# Shaping a nanobody against a Paenibacillus WYL domain-containing protein

The starting design is a 118-residue nanobody (VHH), modelled against the β-strands of a WYL domain-containing protein from Paenibacillus. All structures and outcomes here are computational predictions, not experimental measurements.

Target sequence: MPRKYIGRQVEIVYLDRHGKVTQRNIEIHQIRNGNIYSTCLFTGGPRTFNEENVLAYRPVRTATRTA

Starting nanobody: QVKLEESGGGLVQAGGSLRLSCAASGRTFSDSNFGWFRQTPGKERELVAAIFIEFGSTHYADSVKGRFTISRDNAKSTVYLQMNSLKPEDTAVYYCAAYELYYTYNYWGPGTQVTVSS

In silico complex, binder last:
Amino acid sequence: MPRKYIGRQVEIVYLDRHGKVTQRNIEIHQIRNGNIYSTCLFTGGPRTFNEENVLAYRPVRTATRTA
Amino acid sequence: QVKLEESGGGLVQAGGSLRLSCAASGRTFSDSNFGWFRQTPGKERELVAAIFIEFGSTHYADSVKGRFTISRDNAKSTVYLQMNSLKPEDTAVYYCAAYELYYTYNYWGPGTQVTVSS
């Protein structure tokens, strides 16, 4: 995960501890020691992700503002 | 629903190559994202490679980078794993998986055995 995304809203594809692949929209607050500290945009709650289990990422599109 | 069936596994000498195929049937091939996992006895499944069509990206495990390539052929509804420079530690059952990310569906094939002899 590029450090330039700190403070940004990012869409990630994440491999969870159960082997399930899911999509998440997050706001990244900090990246430290292989962990991404974030807020889940769906729940509004804090979430920590292991950077090694992020399979894909892209900036959140502002299309939700226009849809 | 998506049905997945792997093929192309077998016995190969170290340094050799194999191409695994995953035939997908069902309504969702062109919209689906795919992955290959592998599992050895007594260990958890390990992601090997994945392709995410909406992201325009691929992902590889560090242990296979530069040796394995995931690809897809929409006309044949088939996903491939090209495995080059095989090592004995690549010995495993290889599983194809399909993901409909926004509907949270995950589908698995029955697996194909790959054995790399030293």
């Amino acid at each position: 995960m590029p450090r330039k995304y700190i403070g940004r809203q990012v869409e990630i594809v994440y491999l969870d501890r159960h082997g399930k692949v899911t999509q998440r929209n997050i706001e990244i607050h900090q990246i430290r020691n292989g962990n991404i500290y974030s807020t889940c945009l769906f729940t509004g709650g804090p979430r920590t992700f292991n950077e090694e289990n992020v399979l894909a990422y892209r900036p959140v599109r502002t299309a939700t503002r226009t849809a | 629903q998506v049905k997945l069936e792997e093929s192309g596994g077998g016995l190969v000498q170290a340094g050799g190559s194999l191409r695994l195929s995953c035939a997908a049937s069902g309504r969702t091939f062109s919209d689906s994202n795919f992955g290959w996992f592998r599992q050895t006895p007594g260990k958890e499944r390990e992601l090997v490679a994945a392709i995410f069509i909406e992201f325009g990206s691929t992902h590889y495990a560090d242990s296979v980078k530069g040796r394995f390539t995931i690809s897809r052929d929409n006309a044949k509804s088939t996903v491939y794993l090209q495995m080059n420079s095989l090592k004995p530690e690549d010995t495993a059952v290889y599983y194809c998986a399909a993901y409909e990310l926004y509907y949270t569906y995950n589908y698995w094939g029955p697996g194909t055995q790959v054995t790399v002899s030293s």

Residues are numbered sequentially along each chain, without an antibody numbering scheme.

From CDR2, the binder's F52 rests on target V13, V21, L55 and A56, while its F55 lies across target E11, V13, A56, Y57 and R58. Between them, E54 makes a backbone hydrogen bond to target R58. Binder H59 and framework L47 both meet target L55.

From CDR3, Y99 leans on target V21 and L101 on target V13. Binder Y102 hydrogen-bonds to target E11 and R58 and touches Q23, and binder N106 hydrogen-bonds to the backbone of target V21.

## 1. E54→G

What happens when E54→G removes an acidic side chain from CDR2? The modelled interaction gets much weaker. The glutamate makes a backbone hydrogen bond to target R58, whereas the glycine candidate has no reliable placement. Glycine can still form backbone bonds, so added loop flexibility is one possible cause.

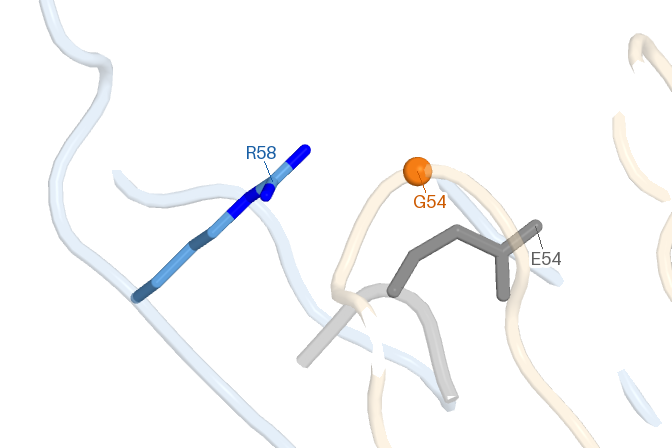
E54→G beside target R58, with the old side chain in gray, the new residue in orange and the target in blue. Only one of the repeated predictions is pictured each time, with dashes for its possible hydrogen bonds; a bond that most other predictions lack is treated as absent in the text.

## 2. F55→E

How does the design respond when F55→E trades a CDR2 ring for a charge? It comes out far behind in the prediction. Phenylalanine covers target E11, V13, A56, Y57 and R58, and with glutamate no dependable complex emerges. A carboxylate probably suits the nonpolar V13 and A56 poorly, and E11 may repel it.

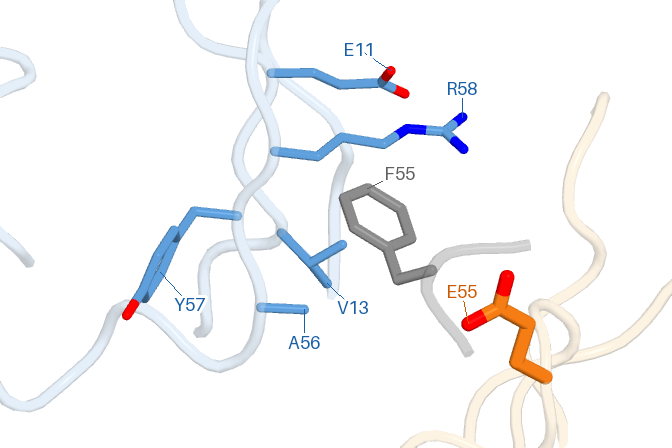
F55→E laid onto the earlier design's pose, with target E11, V13, A56, Y57 and R58.

## 3. E100→D

Does it matter if E100→D shortens a CDR3 acid by one carbon? The predicted effect is negative. Binder E100 has no lasting contact with the target, yet with aspartate the nanobody's position becomes uncertain. The contacts do not explain this result.

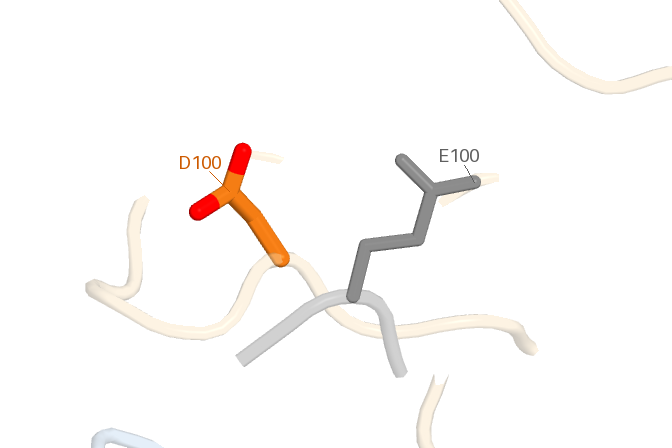
E100→D, with no target residue near enough to be drawn.

## 4. Y99→R

What does a positive charge in CDR3 do, by way of Y99→R? This candidate is expected to be a much weaker binder. Tyrosine rests against target V21, while the arginine version finds no convincing fit. Valine offers no partner for a charge, which likely makes a ring the better neighbour.

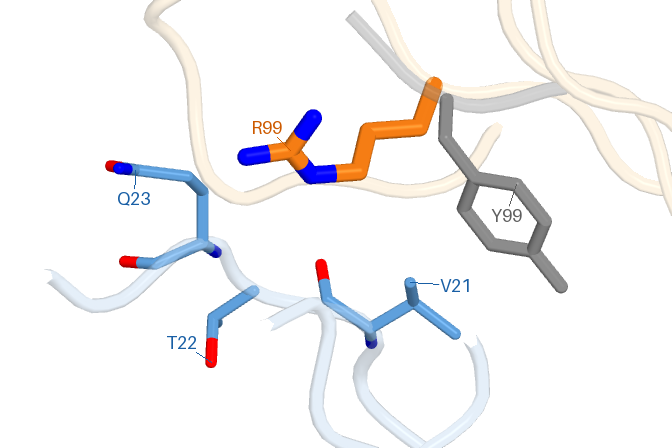
Y99→R superimposed on the earlier design's pose, with target V21, T22 and Q23.

## 5. H59→V

Where does H59→V, a small branched hydrocarbon in CDR2, leave the design? The prediction puts it far behind the running best. Histidine lies against target L55, and the valine candidate cannot be placed with confidence. Although valine and leucine are chemically compatible, the shorter side chain may lack the reach or flat face of the ring.

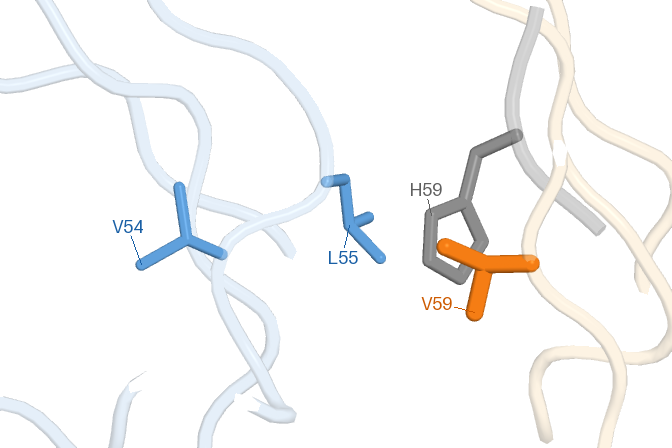
H59→V with target V54 and L55.

## 6. F52→I

Can one hydrophobic CDR2 residue stand in for another, as in F52→I? The replacement is predicted to be very harmful. Phenylalanine spans target V13, V21, L55 and A56, but isoleucine yields no trustworthy arrangement. The inference is that this patch needs a broad side chain as well as a nonpolar one.

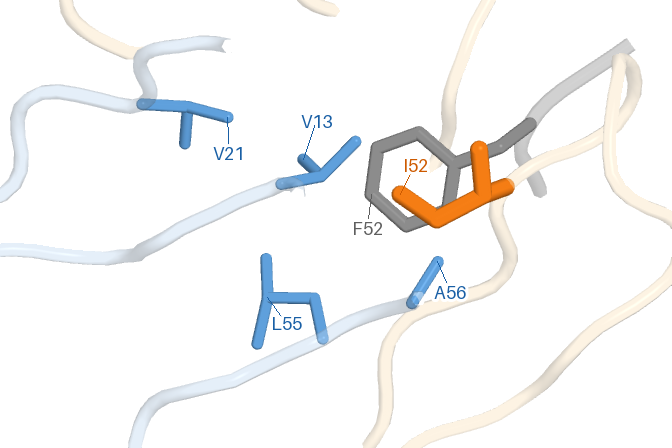
F52→I with target V13, V21, L55 and A56.

## 7. Y102→G

What follows when Y102→G takes a large side chain out of CDR3? The predicted effect is strongly negative. Tyrosine hydrogen-bonds to target E11 and R58 and lies against Q23, and without it the binding mode is unresolved. Glycine has neither ring nor hydroxyl to offer, and it may also loosen the loop.

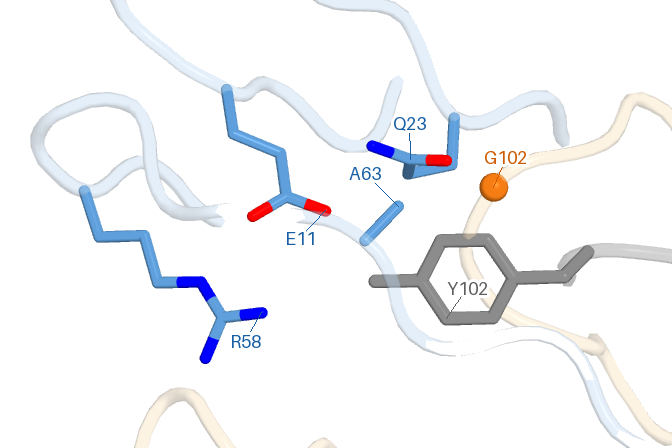
Y102→G with target E11, Q23, R58 and A63.

## 8. F55→M

How does a flexible, uncharged chain fare in CDR2, with F55→M? The modelled interaction weakens sharply. The ring's contacts with target E11, V13, A56, Y57 and R58 give way to an uncertain placement. Since methionine and glutamate both fall short, unwanted charge cannot be the whole story, and the ring's rigid, flat shape probably matters.

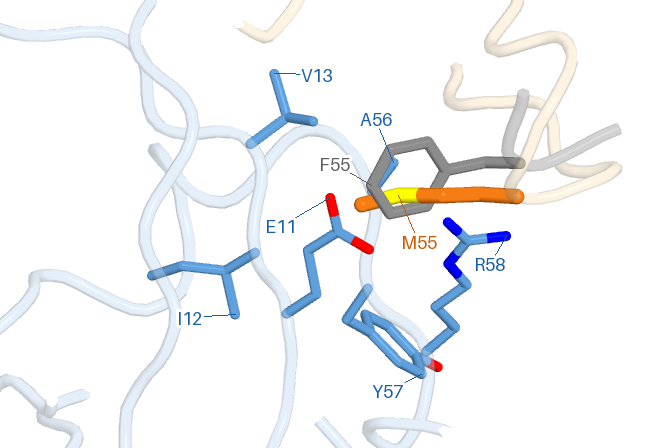
F55→M with target E11, I12, V13, A56, Y57 and R58.

## 9. L101→I

Does moving a methyl branch in CDR3, through L101→I, change anything? It does: the candidate falls far behind in the prediction. Leucine touches target V13, while its isomer leaves the complex poorly defined. Branching next to the backbone may alter the loop's shape or its fit against that valine.

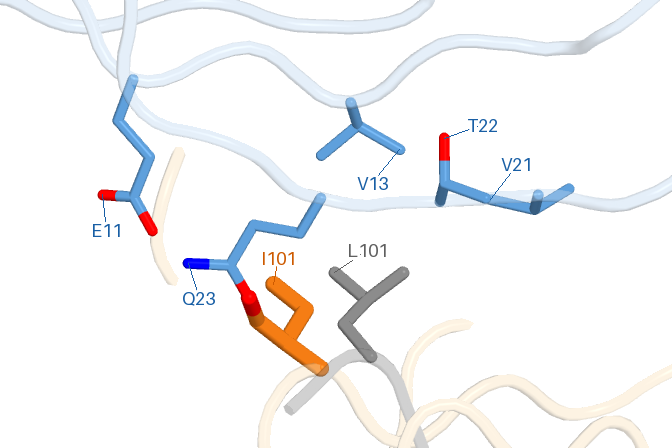
L101→I with target E11, V13, V21, T22 and Q23.

## 10. Y99→F

What happens when Y99→F removes a hydroxyl from CDR3? The modelled interaction gets stronger, and this candidate replaces the starting design as the running best. The ring still rests on target V21, and elsewhere binder E54 gains a salt bridge to target R58. Alongside the arginine result, this suggests that the site prefers a nonpolar ring, though the salt bridge may also contribute.

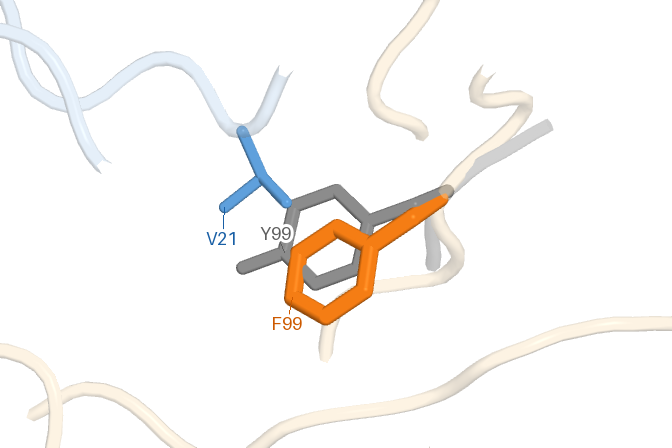
Y99→F beside target V21.

## 11. E54→G

With F99 carried forward, how does E54→G fare in CDR2? It comes out behind in the prediction. Glycine keeps the backbone hydrogen bond to target R58 but cannot form the salt bridge, and binder F52 loses touch with target V21. Those losses plausibly account for the cost in this setting.

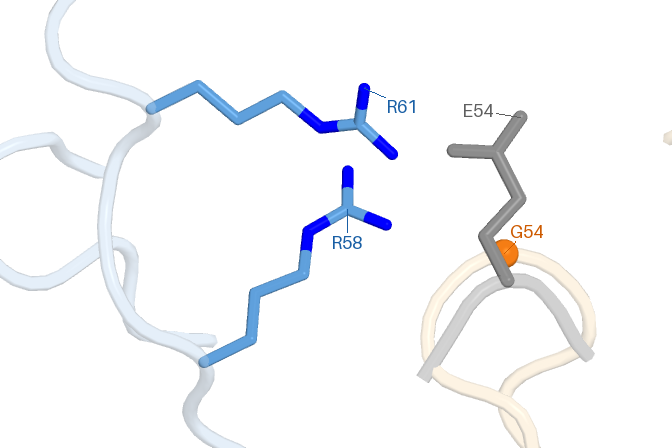
E54→G with target R58 and R61.

## 12. F55→D

What does a short acid do in CDR2, introduced by F55→D? A much weaker binder is expected. Phenylalanine stretches over target E11, V13, A56, Y57 and R58, whereas the aspartate candidate has no credible docking arrangement. Any attraction to R58 apparently cannot make up for the missing ring.

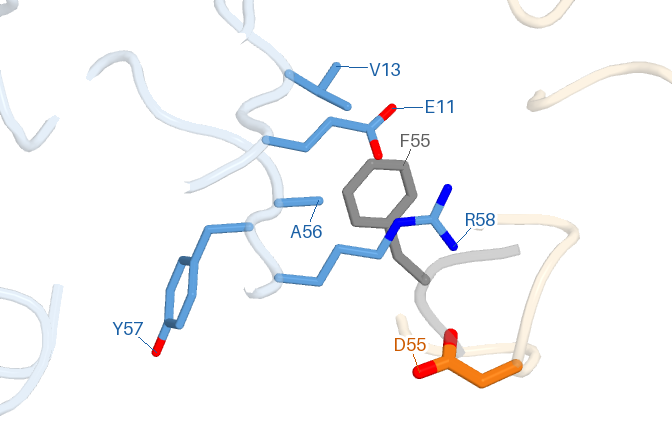
F55→D laid onto the earlier design's pose, with target E11, V13, A56, Y57 and R58.

## 13. F52→M

How does the design take to an unbranched chain in CDR2, through F52→M? The replacement is predicted to do substantial harm. The ring sits on target V13, V21, L55 and A56, and with methionine the model cannot settle on a fit. Flexibility seems no better a substitute for aromatic breadth than isoleucine's branching.

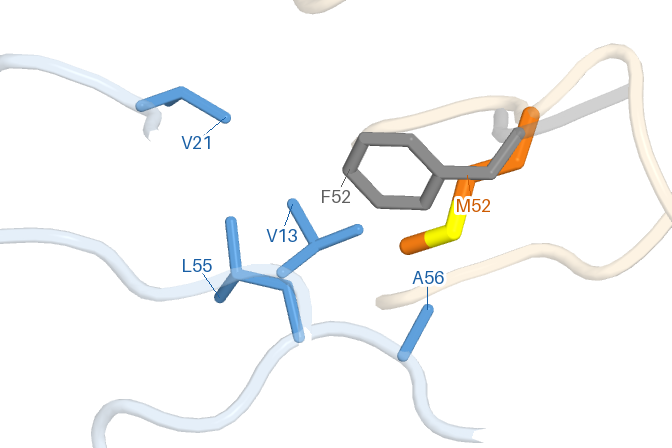
F52→M superimposed on the earlier design's pose, with target V13, V21, L55 and A56.

## 14. E54→W

What if E54→W brings a bulky ring into CDR2? The modelled interaction becomes far weaker. Glutamate holds target R58 through a backbone hydrogen bond and a salt bridge, while the tryptophan candidate lacks a reliable position. Tryptophan gives up the charge just as glycine does, and its bulk may explain the greater cost.

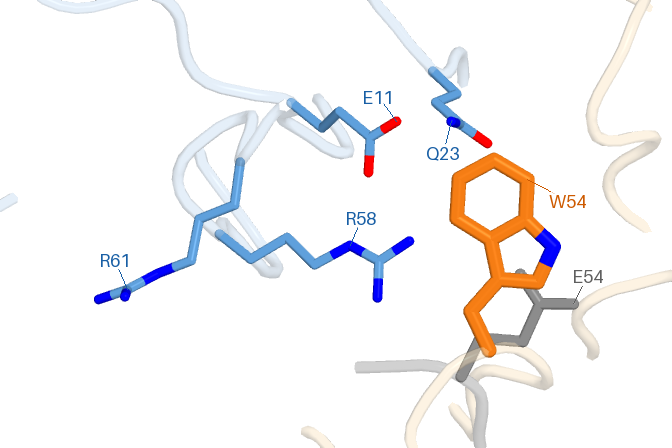
E54→W with target E11, Q23, R58 and R61.

## 15. F52→L

Is leucine interchangeable with phenylalanine in CDR2, as F52→L would have it? In the prediction, the candidate trails by a wide margin. Leucine keeps contact with target V13 and L55 but misses V21 and A56, and binder L101 also comes away from target V21. This partial coverage supports the idea that all the aliphatic replacements tried here fill the site less well than the ring.

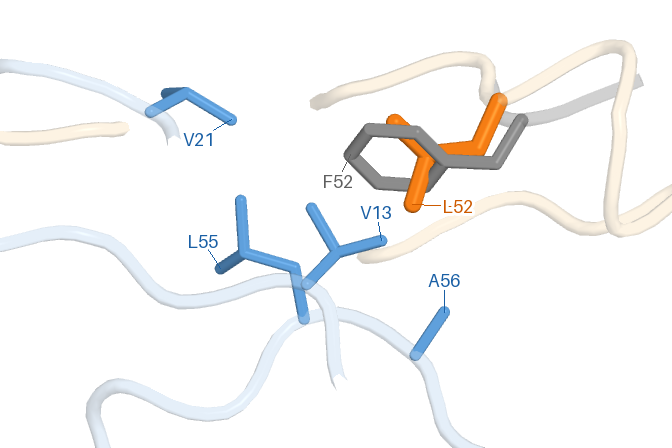
F52→L with target V13, V21, L55 and A56.

## 16. F55→E

How does the CDR2 replacement F55→E behave now that the binder carries F99? Its predicted effect is again strongly negative. No well-defined interface takes the place of the ring's contacts with target E11, V13, A56, Y57 and R58. The apparent need for a broad nonpolar face holds in both backgrounds.

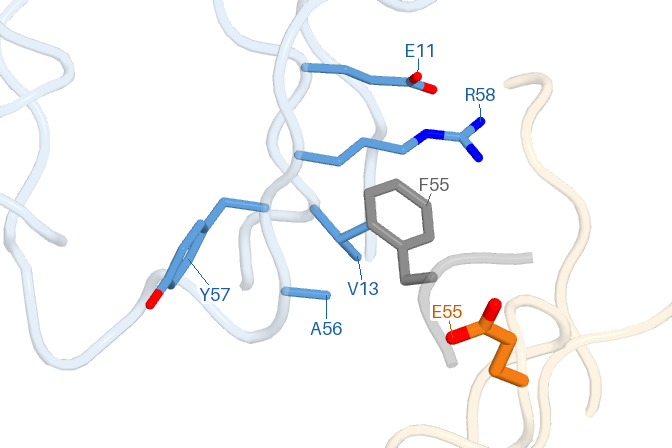
F55→E overlaid on the earlier design's pose, with target E11, V13, A56, Y57 and R58.

## 17. T104→G

What follows when T104→G takes a small polar side chain out of CDR3? The candidate comes out ahead in the prediction and becomes the running best. Threonine only grazes target K20, and glycine brushes K20, V21 and T22 just as lightly.

The clearer changes lie elsewhere: binder L101 gains a backbone-to-backbone hydrogen bond with target Q23, while binder F52 loses its contact with target V21. Glycine's small size and conformational freedom may let CDR3 settle along the target strand.

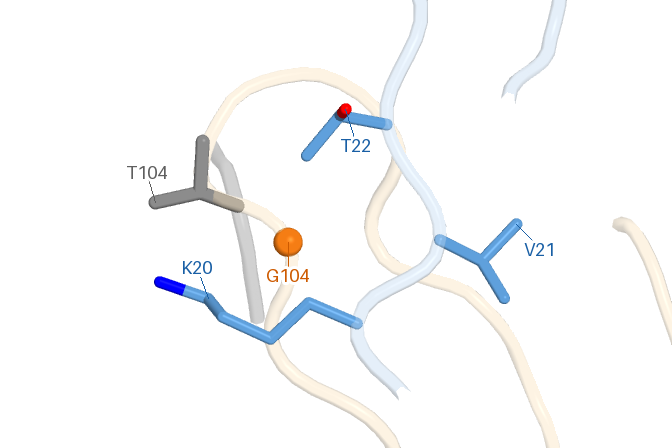
T104→G with target K20, V21 and T22.

## 18. E54→G

With both F99 and G104 in place, what does E54→G do in CDR2? It is predicted to be essentially harmless, but brings no clear gain and is not kept. Both residues make the backbone hydrogen bond to target R58, and with glycine, binder F55 also reaches target Q23.

Here E54 has no steady salt bridge to lose, which may explain the tolerance. The starting design lacks that bridge too, however, so contacts alone do not explain why the same replacement costs so much there.

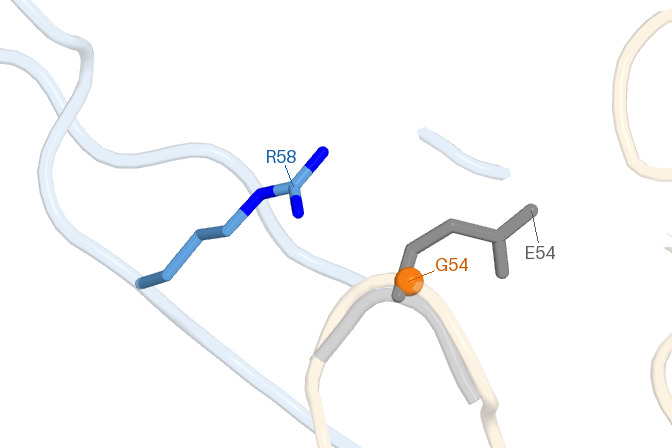
E54→G beside target R58.

## 19. S57→A

What happens when S57→A removes a hydroxyl from CDR2? The result is expected to be a far weaker binder. Serine only skims target A56, while alanine has no lasting contact, and the nanobody shifts on the target. So faint a contact hardly explains the loss, although the hydroxyl might help hold the loop in shape.

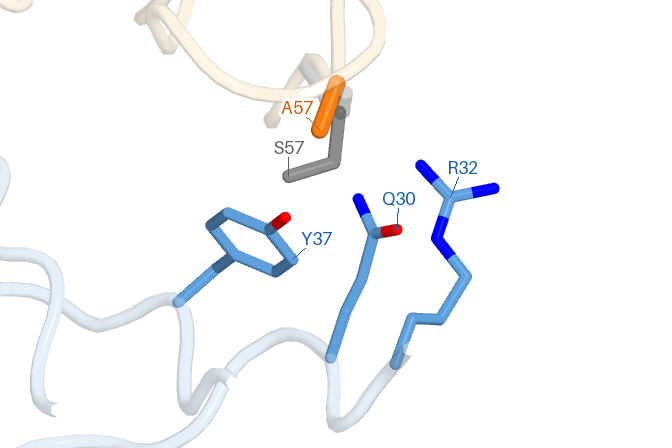
S57→A with the old binder laid onto the new pose, showing target Q30, R32 and Y37.

## What this target wants from a binder

The best design overall carries Y99→F and T104→G. It comes out far ahead of the start in the prediction, and its interface is modelled with moderate confidence.

Its sequence: QVKLEESGGGLVQAGGSLRLSCAASGRTFSDSNFGWFRQTPGKERELVAAIFIEFGSTHYADSVKGRFTISRDNAKSTVYLQMNSLKPEDTAVYYCAAFELYYGYNYWGPGTQVTVSS

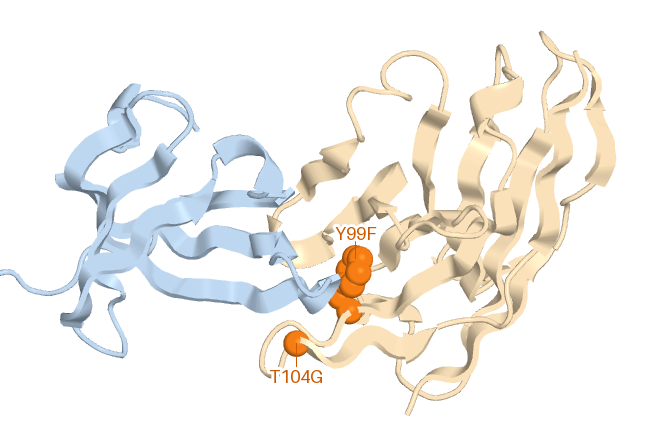
The whole final complex, with the target in pale blue, the binder in pale orange and the side chains that differ from the start as orange spheres.

The predictions favor broad nonpolar rings over the target's strands. Binder F52 covers target V13, L55 and A56, binder F55 spans target E11, V13 and A56 through R58, and binder F99 meets target V21, where phenylalanine does better than tyrosine or arginine. Around them, binder H59 rests on target L55, and framework L47 on target L15 and L55.

They also favor a CDR3 that can reach the target's backbone, apparently helped by glycine at binder position 104. Binder L101 touches target V13, V21 and Q23 and pairs its backbone with that of Q23, while binder N106 now hydrogen-bonds to the backbone of target G19. In CDR2, E54 keeps its backbone bond to target R58, though the value of its side chain depends on the rest of the design.

The replacements to avoid in the binder, by these predictions, are aliphatic chains at 52, acids or methionine at 55, tryptophan at 54, valine at 59 and arginine at 99. Glycine at 102 is very costly in the starting design, although Y102 is not among the final design's steady contacts. Even the mild-looking L101→I, E100→D and S57→A are disfavored, so the predictions support keeping leucine's exact shape at 101 and treating loop residues with care even when they hardly meet the target.